The target was an ester cyclase from the Thermomonosporaceae. The site addressed by the binder, a nanobody (VHH), combined helices, strands and the loops around them.

Target sequence: MAVDGDAADAERLGDLLHDAFNAHDHAAEGVFTPDFRSHPLGTTGPEAVTRAWTALHAVHPEARVVVEDLLVDGDRAAVRTSVHGTGTPEPPTILEIVHTRDGRVAEVWGLTDLTSRTPPR

Starting nanobody sequence: EVQLVESGGGLVQPGGSLRLSCAASGSLGGLNIMAWYRQAPGKGRELVAGISNSGSTGYADSVKGRFTISRDNAKNTLYLQMNSLRPEDTAVYYCAFYRLRRGSLVFEEYWGQGTLVTVSS

The two are predicted to dock like this:
């Protein structure tokens, strides 16, 4: 059976991420599950994400993300994005692995720096 | 890890001025934003003003023209000059620091402990 749904799901996820960041009015209920987990930051819930995005847009109202590449396999995706309009000479590049549940982002993995709970090695 | 310590709160009469400071320590590189939030009794926490590491600023409408945010990158210190204070400015003021790590669009978020500002005759 052909699986045209995978391409539509990938496009929908890309649009969701674009719209959530670029809308400047960050109602997290439509984007993230209530139990959303950020593994790079060790956080639960979407409030910290939406606060950070709101602060960014208050300071850089032209800030936006571009989904450069999106690879989807069922409820998982690898997403490559770039962040523009932040006054830096080169847009930051981001690579994340995302799990979705019920059409929302439930978990994210990406690179992380040192954390406050783990001693440096 | 980033630590934030606020100071400068106090009791002031309407029309008066206060200057808040937030000393930041730890690793402060990368795309980052420092911000002031406030929380009045019975209300949610709201963004007051933000400033990026490049010097771009943003203000809530309720404080534009009265408050000025600034940062001294050499001292890693954030300031909020509050002029023409009104009773509705009464709140606990919090310093926040946001940093975009490579590999994740989810910003790190750090908070200070808060400093109380009371505007009352």
């Amino acid at each position: 059976m052909a699986v045209d749904g995978d391409a539509a799901d990938a496009e929908r996820l890309g649009d969701l991420l674009h719209d959530a960041f670029n809308a400047h009015d960050h109602a997290a209920e439509g984007v993230f599950t209530p139990d959303f987990r950020s593994h790079p930051l060790g956080t639960t819930g979407p409030e910290a994400v939406t606060r950070a995005w709101t602060a960014l847009h208050a300071v850089h109202p032209e800030a936006r993300v571009v989904v450069e590449d999106l690879l989807v396999d069922g409820d998982r995706a690898a997403v490559r994005t770039s962040v523009h309009g932040t006054g830096t000479p080169e847009p930051p590049t981001i690579l994340e692995i995302v799990h979705t549940r019920d059409g929302r982002v439930a978990e994210v993995w990406g690179l992380t720096d040192l954390t406050s709970r783990t001693p440096p090695r | 890890e980033v630590q934030l310590v606020e100071s400068g709160g106090g009791l002031v009469q309407p029309g008066g001025s206060l200057r808040l400071s937030c000393a930041a320590s730890g690793s402060l590189g990368g795309l980052n934003i420092m911000a002031w939030y406030r929380q009045a009794p019975g209300k949610g926490r709201e963004l007051v003003a933000g400033i990026s590491n490049s010097g771009s600023t943003g203000y809530a409408d309720s404080v534009k023209g009265r408050f000025t945010i600034s940062r001294d990158n050499a001292k890693n210190t954030l300031y909020l000059q509050m002029n023409s204070l009104r009773p509705e400015d009464t709140a606990v003021y919090y310093c926040a620091f946001y940093r975009l790590r490579r590999g994740s669009l989810v910003f790190e978020e750090y908070w200070g402990q808060g400093t109380l500002v009371t505007v009352s005759s």

Residues are numbered sequentially along each chain, without an antibody numbering scheme. All structures and binding effects were computed with a model, and none was measured. Each variant was built on and compared with the template, meaning the best design up to that point. Substitutions always refer to the nanobody.

## Variant 1: Y98H and S104T

In CDR3 of the starting design, Tyr98 lay against target Arg51, Ala52 and Ala55, and Ser104 against target Pro40. The modelled interface improved, and this variant became the template. His98 kept the Arg51 and Ala52 contacts. Thr104 settled among target Phe21, Trp53 and Val65, previously contacted by binder Leu105, and hydrogen-bonded to Trp53 and Glu96, while Leu105 reached target Phe32 and Val108. Threonine's methyl and hydroxyl groups may suit this partly polar pocket, although neither substitution was tested alone.

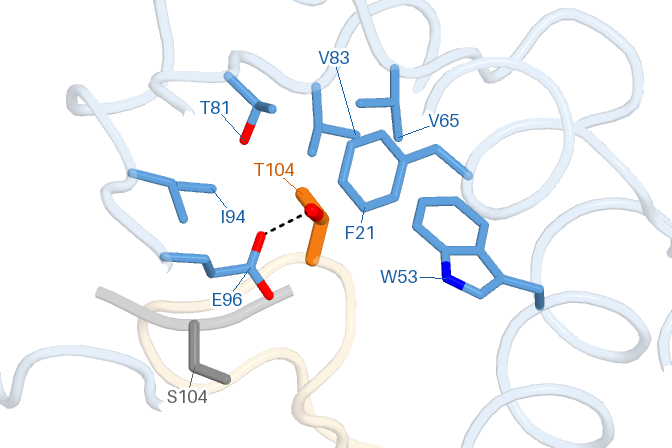
S104T near target Phe21, Trp53, Val65 and Glu96, with the old binder laid onto the new pose (old side chain gray, new orange, target residues blue). Here and below, any dashes link polar atoms that lie close in one sampled model; the discussion ignores those that don't recur across predictions.

## Variant 2: R102G and V106L

Within CDR3, Arg102 touched target Thr112, and Val106 touched target Pro40, Leu41 and Val108. Predicted binding was stronger, and both substitutions were carried forward. Leu106 added target Ile94 and Gly110 to the valine's contacts. Gly102 made almost none, but binder Arg101 took over at Thr112. Fuller coverage of the nonpolar patch, or a more flexible loop, may have outweighed the loss of Thr104's hydrogen bonds to target Glu96.

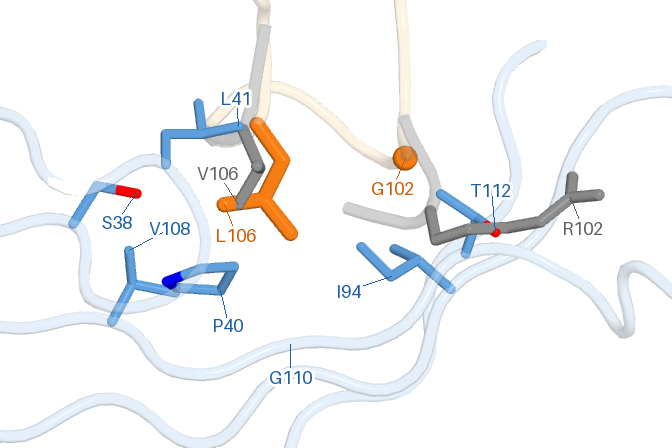
V106L and R102G with target Pro40, Leu41, Ile94, Val108, Gly110 and Thr112.

## Variant 3: G50L and F107Y

Gly50 in CDR2 only grazed target Val59, whereas Phe107 in CDR3 rested on target Ala52, Trp53 and Leu56. The modelled interface deteriorated sharply. Leu50 reached target Ala55, Ala58 and Val59, Tyr107 exchanged Leu56 for Val49, and framework Leu47 lost target Thr54. A side chain at position 50 may have crowded the helix, or the tyrosine hydroxyl may have been poorly accommodated among nonpolar residues.

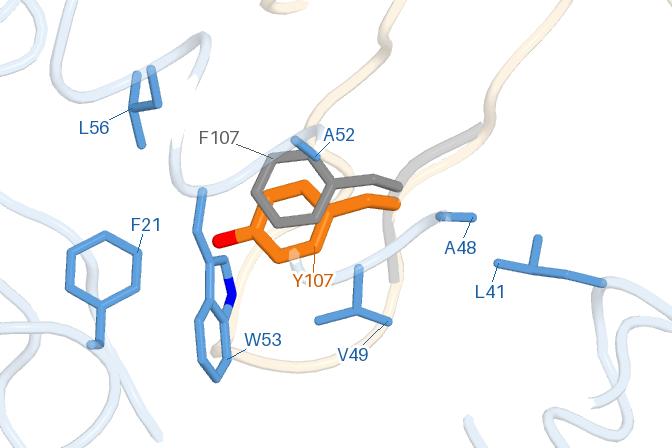
F107Y with target Val49, Ala52, Trp53 and Leu56.

## Variant 4: S52T and G58V

In CDR2, Ser52 contacted target His60, and Gly58 lay at the margin of target Ala58 and Val59. This variant was predicted to bind much more weakly. Thr52 touched Val59 as well as His60, and Val58 packed against Ala58 and Val59, but framework Leu47 again left target Thr54. Two β-branched side chains may have fitted poorly where CDR2 approached the end of the helix.

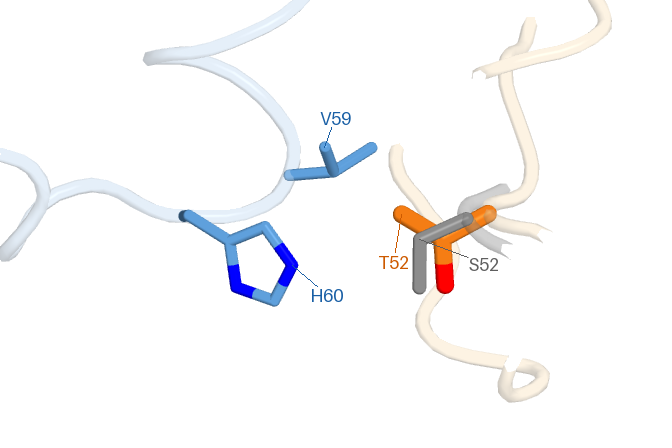
S52T beside target Val59 and His60.

## Variant 5: T57K and L100P

Thr57 in CDR2 had only slight contact with target Ala58 and Val59, as did Leu100 in CDR3 with target Val83 and Pro92. By the model, the variant was less likely to bind. Lys57 remained peripheral, and Pro100 met target Leu114 in a shifted pose. Binder Thr104 regained a hydrogen bond to target Glu96 but lost Phe21 and its backbone bond to Trp53. Proline's restricted backbone may have redirected the loop.

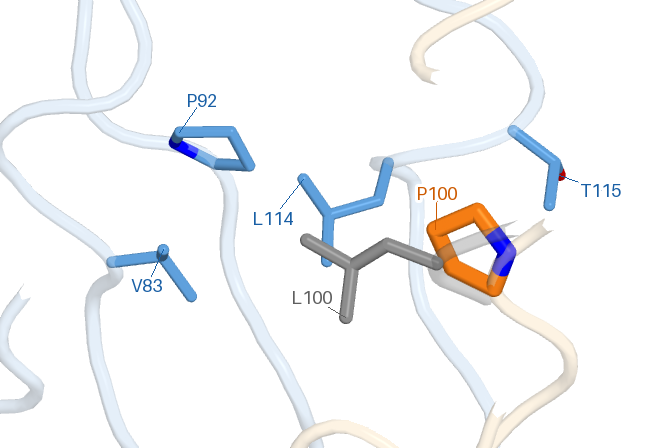
L100P with target Val83, Pro92 and Leu114.

## Variant 6: G58Y and L105M

Gly58 in CDR2 skirted target Ala58 and Val59, while Leu105 in CDR3 sat among target Leu17, Phe32, Glu96 and Val108. Predicted binding was essentially unchanged, and the template was retained. Met105 traded Val108 for Val98 and formed a backbone hydrogen bond to Glu96, suggesting that a flexible hydrophobic chain could stand in for leucine. Tyr58 lay on Ala58 and Val59, so bulk at position 58 alone seemed unlikely to explain variant 4.

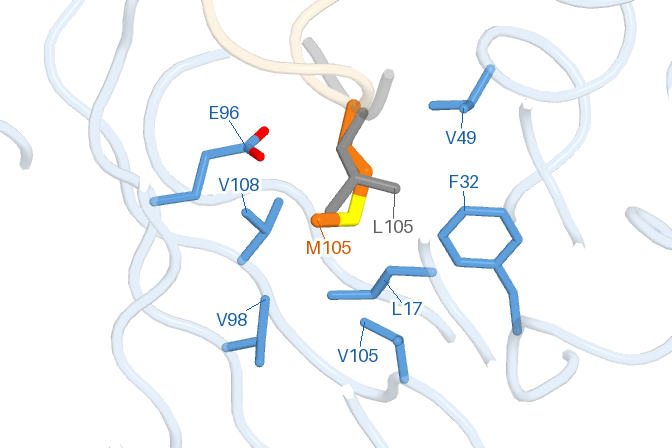
L105M among target Leu17, Phe32, Glu96, Val98 and Val108.

## Variant 7: S56L and R101Y

Ser56 in CDR2 scarcely reached target Val59 and His60, and Arg101 in CDR3 lay against target Thr112. The pair was expected to hurt binding. Leu56 gained no firm contact, Tyr101 merely brushed target Pro92, Thr93 and Ile94, and binder Ser52 lost target His60. Both new side chains apparently added hydrophobic surface without finding a place to bury it.

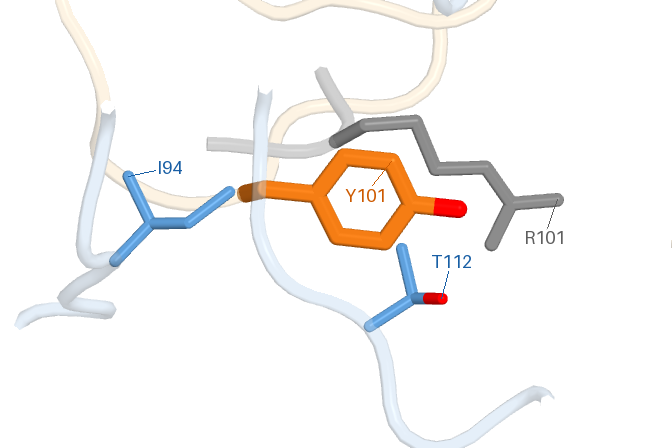
R101Y near target Ile94 and Thr112.

## Variant 8: R101K and E108A

In CDR3, Arg101 contacted target Thr112, while Glu108 made only glancing contact with target Leu41. Predicted binding was weaker. The pose shifted, with Lys101 moving to target Pro40 and Leu41 and Ala108 remaining marginal. Binder Thr104 exchanged target Phe21 and Val65 for Leu17 and Phe32. This displacement of the loop tip may have been costly, but it could not be assigned to either substitution.

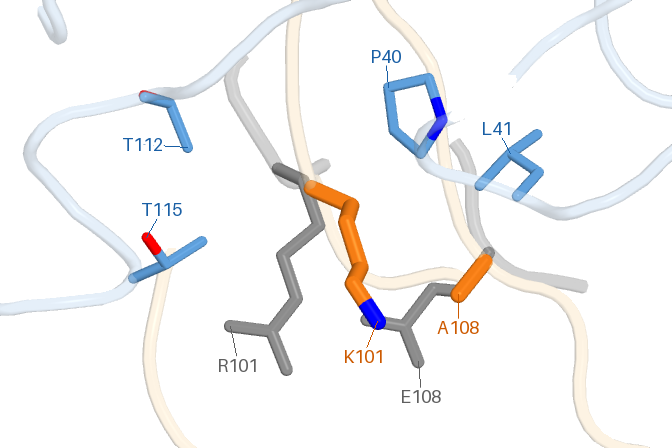
R101K and E108A with target Pro40, Leu41 and Thr112.

## Variant 9: F107L and E108W

Phe107 covered target Ala52, Trp53 and Leu56, and its CDR3 neighbour Glu108 lay at the edge of target Leu41. The modelled interface deteriorated. Leu107 retained only Ala52, while Trp108 packed against target Leu41 and Thr112. Reduced helix coverage or the bulk of tryptophan could have contributed, although the contacts did not distinguish between them.

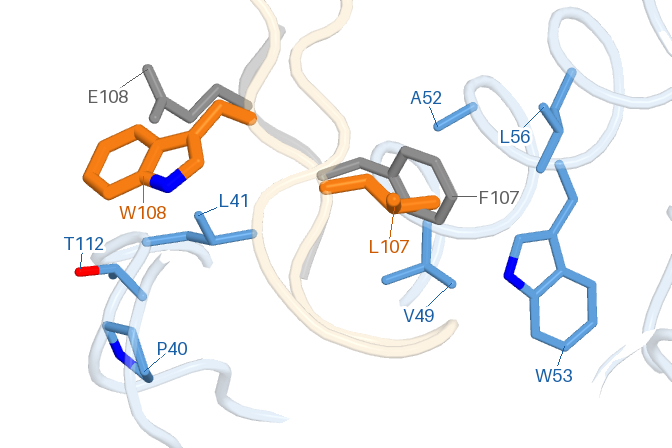
F107L and E108W with target Leu41, Ala52, Trp53, Leu56 and Thr112.

## Variant 10: L31N and F107S

Leu31 in CDR1 rested on target Thr86 and Pro92, and Phe107 in CDR3 on target Ala52, Trp53 and Leu56. The variant was about as likely to bind as the template, by the model, and was not adopted. Ser107 gave up nearly all the helix packing. Asn31 hydrogen-bonded to the side chain and backbone of Thr86 and touched target Thr88. Either these polar contacts compensated, or the phenyl ring contributed less than its contacts implied.

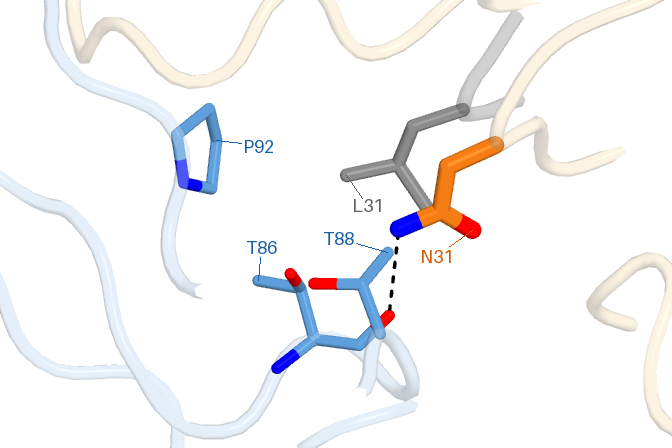
L31N beside target Thr86, Thr88 and Pro92.

## Variant 11: L100F and E109I

In CDR3, Leu100 lay loosely near target Val83 and Pro92, and Glu109 formed a salt bridge with target Arg51. The variant was predicted to bind more weakly. Phe100 reached target Leu56, but Ile109 hardly touched Arg51, and binder Ser52 and Arg101 lost target His60 and Thr112, respectively. Removing the salt bridge without replacement packing was one plausible cause.

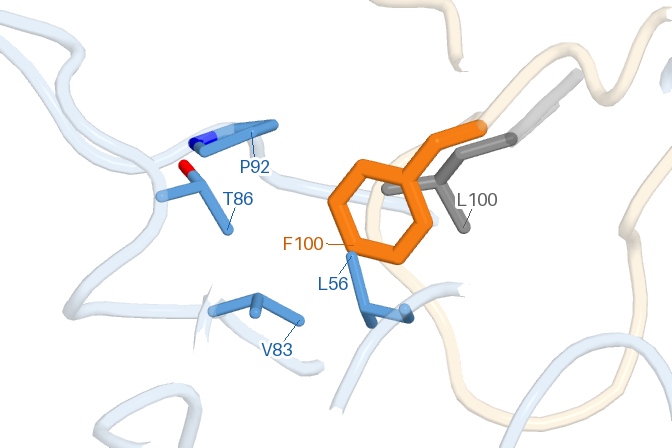
L100F with target Leu56, Val83 and Pro92.

## Variant 12: L100R and R101K

Leu100 was only weakly engaged with target Val83 and Pro92, and the next CDR3 residue, Arg101, touched target Thr112. The modelled interface improved, making this variant the new template. In a shifted pose, Arg100 packed against target Pro91 and Lys101 against target Pro40 and Leu41. Binder Ser52 and Gly103 gained hydrogen bonds to target His60 and Thr112, respectively, and Leu105 returned to the pocket at target Phe21, Trp53 and Val65.

Lys101 had made the same contacts in variant 8, where predicted binding fell, so any benefit from it depended on context. Added positive charge may have suited this acidic target, although Arg100 formed no salt bridge.

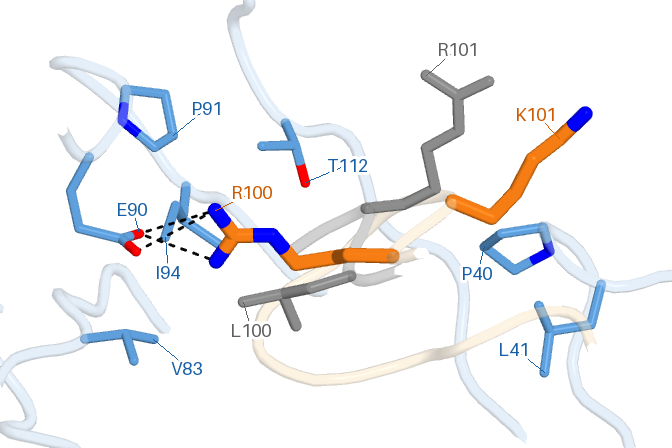
L100R and R101K with target Pro40, Leu41, Pro91 and Thr112.

## Variant 13: N53D and F107D

Asn53 in CDR2 hydrogen-bonded to target Thr88, and Phe107 in CDR3 contacted target Ala52 and Leu56. Predicted binding was far weaker. Asp53 had no stable partner, Asp107 moved to target Pro40, and binder Leu31 lost target Thr86 and Thr88. Since serine had been tolerated at position 107 on the previous template, the two negative charges were a likelier cause than loss of the ring alone.

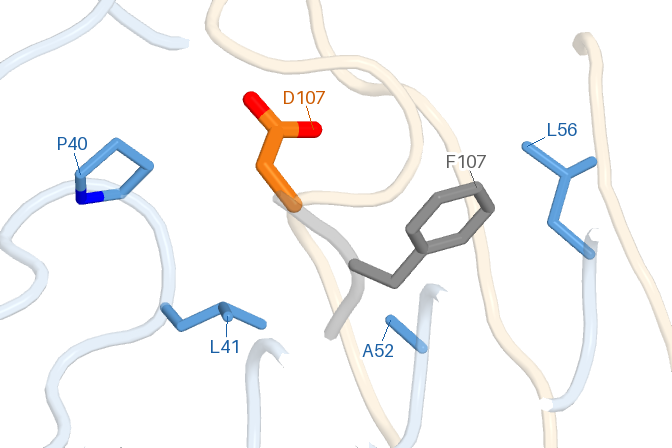
F107D with target Pro40, Leu41, Ala52 and Leu56.

## Variant 14: I33T and L106F

Ile33 in CDR1 lay across target Ala55, Leu56 and Val59, and Leu106 in CDR3 across target Pro40, Leu41 and Val108. These substitutions were expected to hurt binding. Thr33 lost Leu56, Phe106 exchanged Val108 for Gly110 and Leu111, and binder Gly103 lost its backbone bond to target Thr112. Threonine may have been too small and polar for the helix face, or phenylalanine large enough to displace the loop.

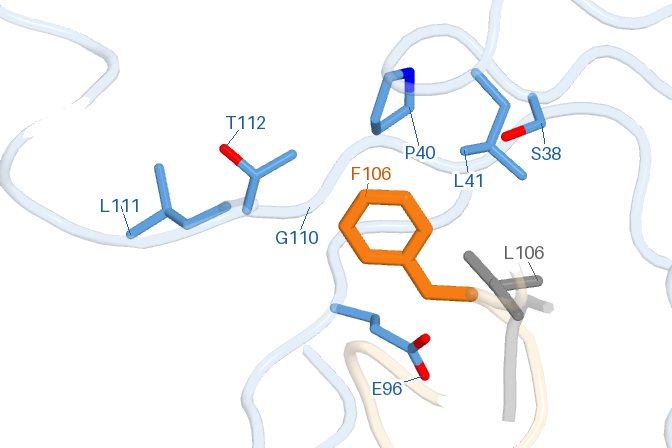
L106F with target Pro40, Leu41, Gly110, Leu111 and Thr112.

## Variant 15: H98E and L105V

In CDR3, His98 touched target Arg51 and Ala52, while Leu105 packed against target Phe21, Val65 and Val83 and made a backbone hydrogen bond to Trp53. The model rated this variant much less likely to bind. Glu98 formed no salt bridge with Arg51 and was largely disengaged. The pose shifted, Val105 moved to target Phe32, Val49 and Val108, and binder Thr104 took over Phe21 and Trp53. The shorter, β-branched valine may have been unable to hold leucine's place.

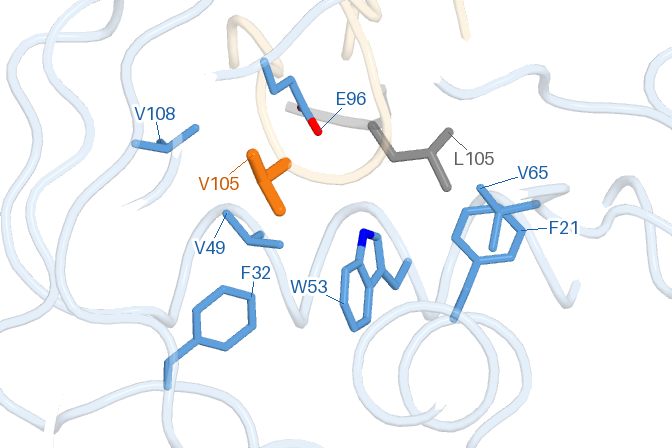
L105V with target Phe21, Phe32, Val49, Trp53, Val65 and Val108.

## Variant 16: S52N and H98R

Ser52 in CDR2 packed against and hydrogen-bonded to target His60, and His98 in CDR3 adjoined target Arg51 and Ala52. The modelled interface deteriorated severely. The model could not place the nanobody reliably, so new contacts could not be assigned. Arg98 may have been repelled by target Arg51, or Asn52 may have been too large beside His60.

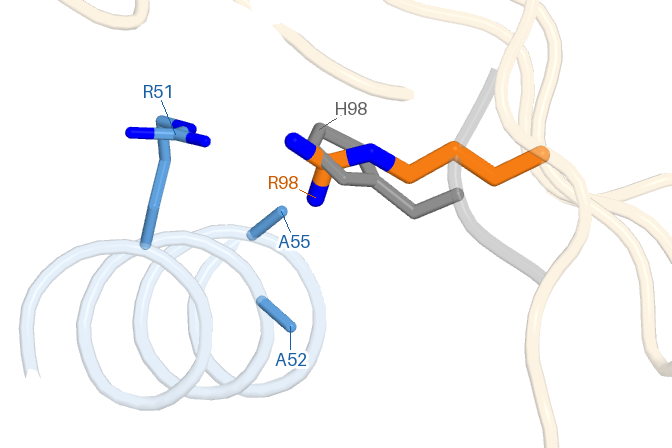
H98R with target Arg51, Ala52 and Ala55.

## Variant 17: G50S and L105I

Gly50 in CDR2 was just within reach of target Val59, and Leu105 in CDR3 occupied the pocket at target Phe21, Trp53, Val65 and Val83. Predicted binding fell steeply. Ser50 hydrogen-bonded to the backbone of target Ala55, and Ile105 moved to target Phe36, Glu96 and Val108. Binder Leu31 lost target Thr86 and Thr88, and Ser52 its bond to target His60. The result echoed both the added side chain at position 50 in variant 3 and the β-branching at position 105 in variant 15, so either could have been responsible.

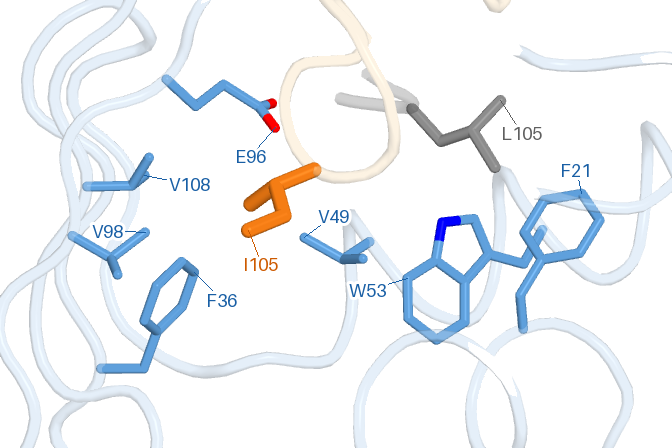
L105I with target Phe21, Phe36, Trp53, Glu96 and Val108.

## Variant 18: S54R and E109L

Ser54 in CDR2 hydrogen-bonded to target His60 and touched Gly87, while Glu109 in CDR3 contacted target Ala48 and formed a salt bridge with Arg51. Predicted binding hardly changed, and the template was kept. Arg54 only skimmed target Thr88, but Leu109 packed along target Glu47, Ala48 and Arg51, and framework Arg45 gained a backbone hydrogen bond to Arg51. Unlike isoleucine in variant 11, leucine appeared to replace the salt bridge with useful packing.

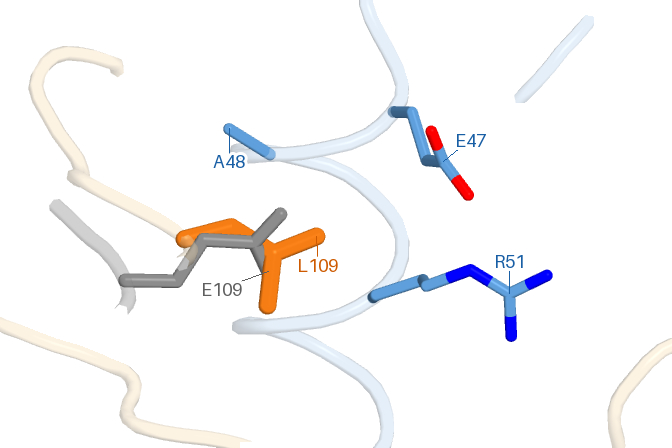
E109L beside target Glu47, Ala48 and Arg51.

## Final design and preferences of the target

Variant 12 was the best design overall. It carried Y98H, L100R, R101K, R102G, S104T and V106L, all in CDR3. It was predicted to bind far more tightly than the starting nanobody, and its interface was modelled with confidence.

Final nanobody sequence: EVQLVESGGGLVQPGGSLRLSCAASGSLGGLNIMAWYRQAPGKGRELVAGISNSGSTGYADSVKGRFTISRDNAKNTLYLQMNSLRPEDTAVYYCAFHRRKGGTLLFEEYWGQGTLVTVSS

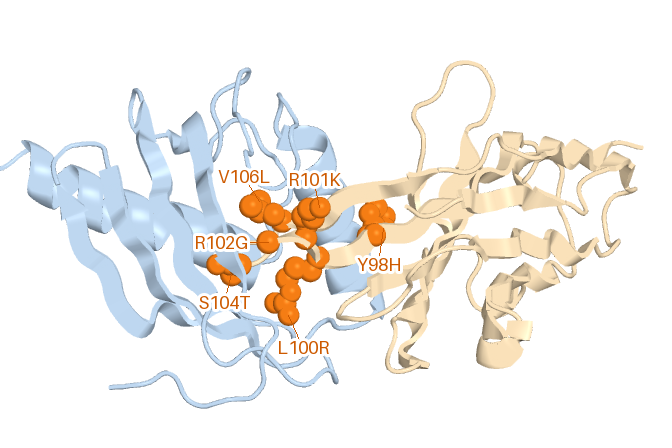
The whole final complex, with the target pale blue, the binder pale orange and side chains that differ from the start shown as orange spheres.

Because substitutions were paired, preferences at single positions remained inferences. The predictions favored a CDR3 tip that combined hydrophobic packing with hydrogen bonds. Binder Thr104 bonded to target Thr81 and Glu96, Leu105 filled the pocket at target Phe21, Val65 and Val83, and Leu106 covered target Pro40, Leu41 and Val108. Methionine was tolerated at position 105 on an earlier template. Glycine at 102 and long basic side chains at 100 and 101 completed the favored loop.

Along the target helix from Ala48 to Val59, the predictions favored binder Ile33, His98 and Phe107, with glutamate or leucine at 109 facing target Arg51. The ring at 107 could be given up when Asn31 was also present. In CDR2, small residues at 50 and 52, specifically glycine and serine, were preferred near target Val59 and His60, with Asn53 bonding to target Thr88.

The predictions disfavored variants with any side chain tried at binder position 50, larger residues at 52, β-branching at 105, proline at 100, a charged replacement for His98, or aspartates at 53 and 107. Added hydrophobic bulk gave no predicted gain where it found nothing to pack against.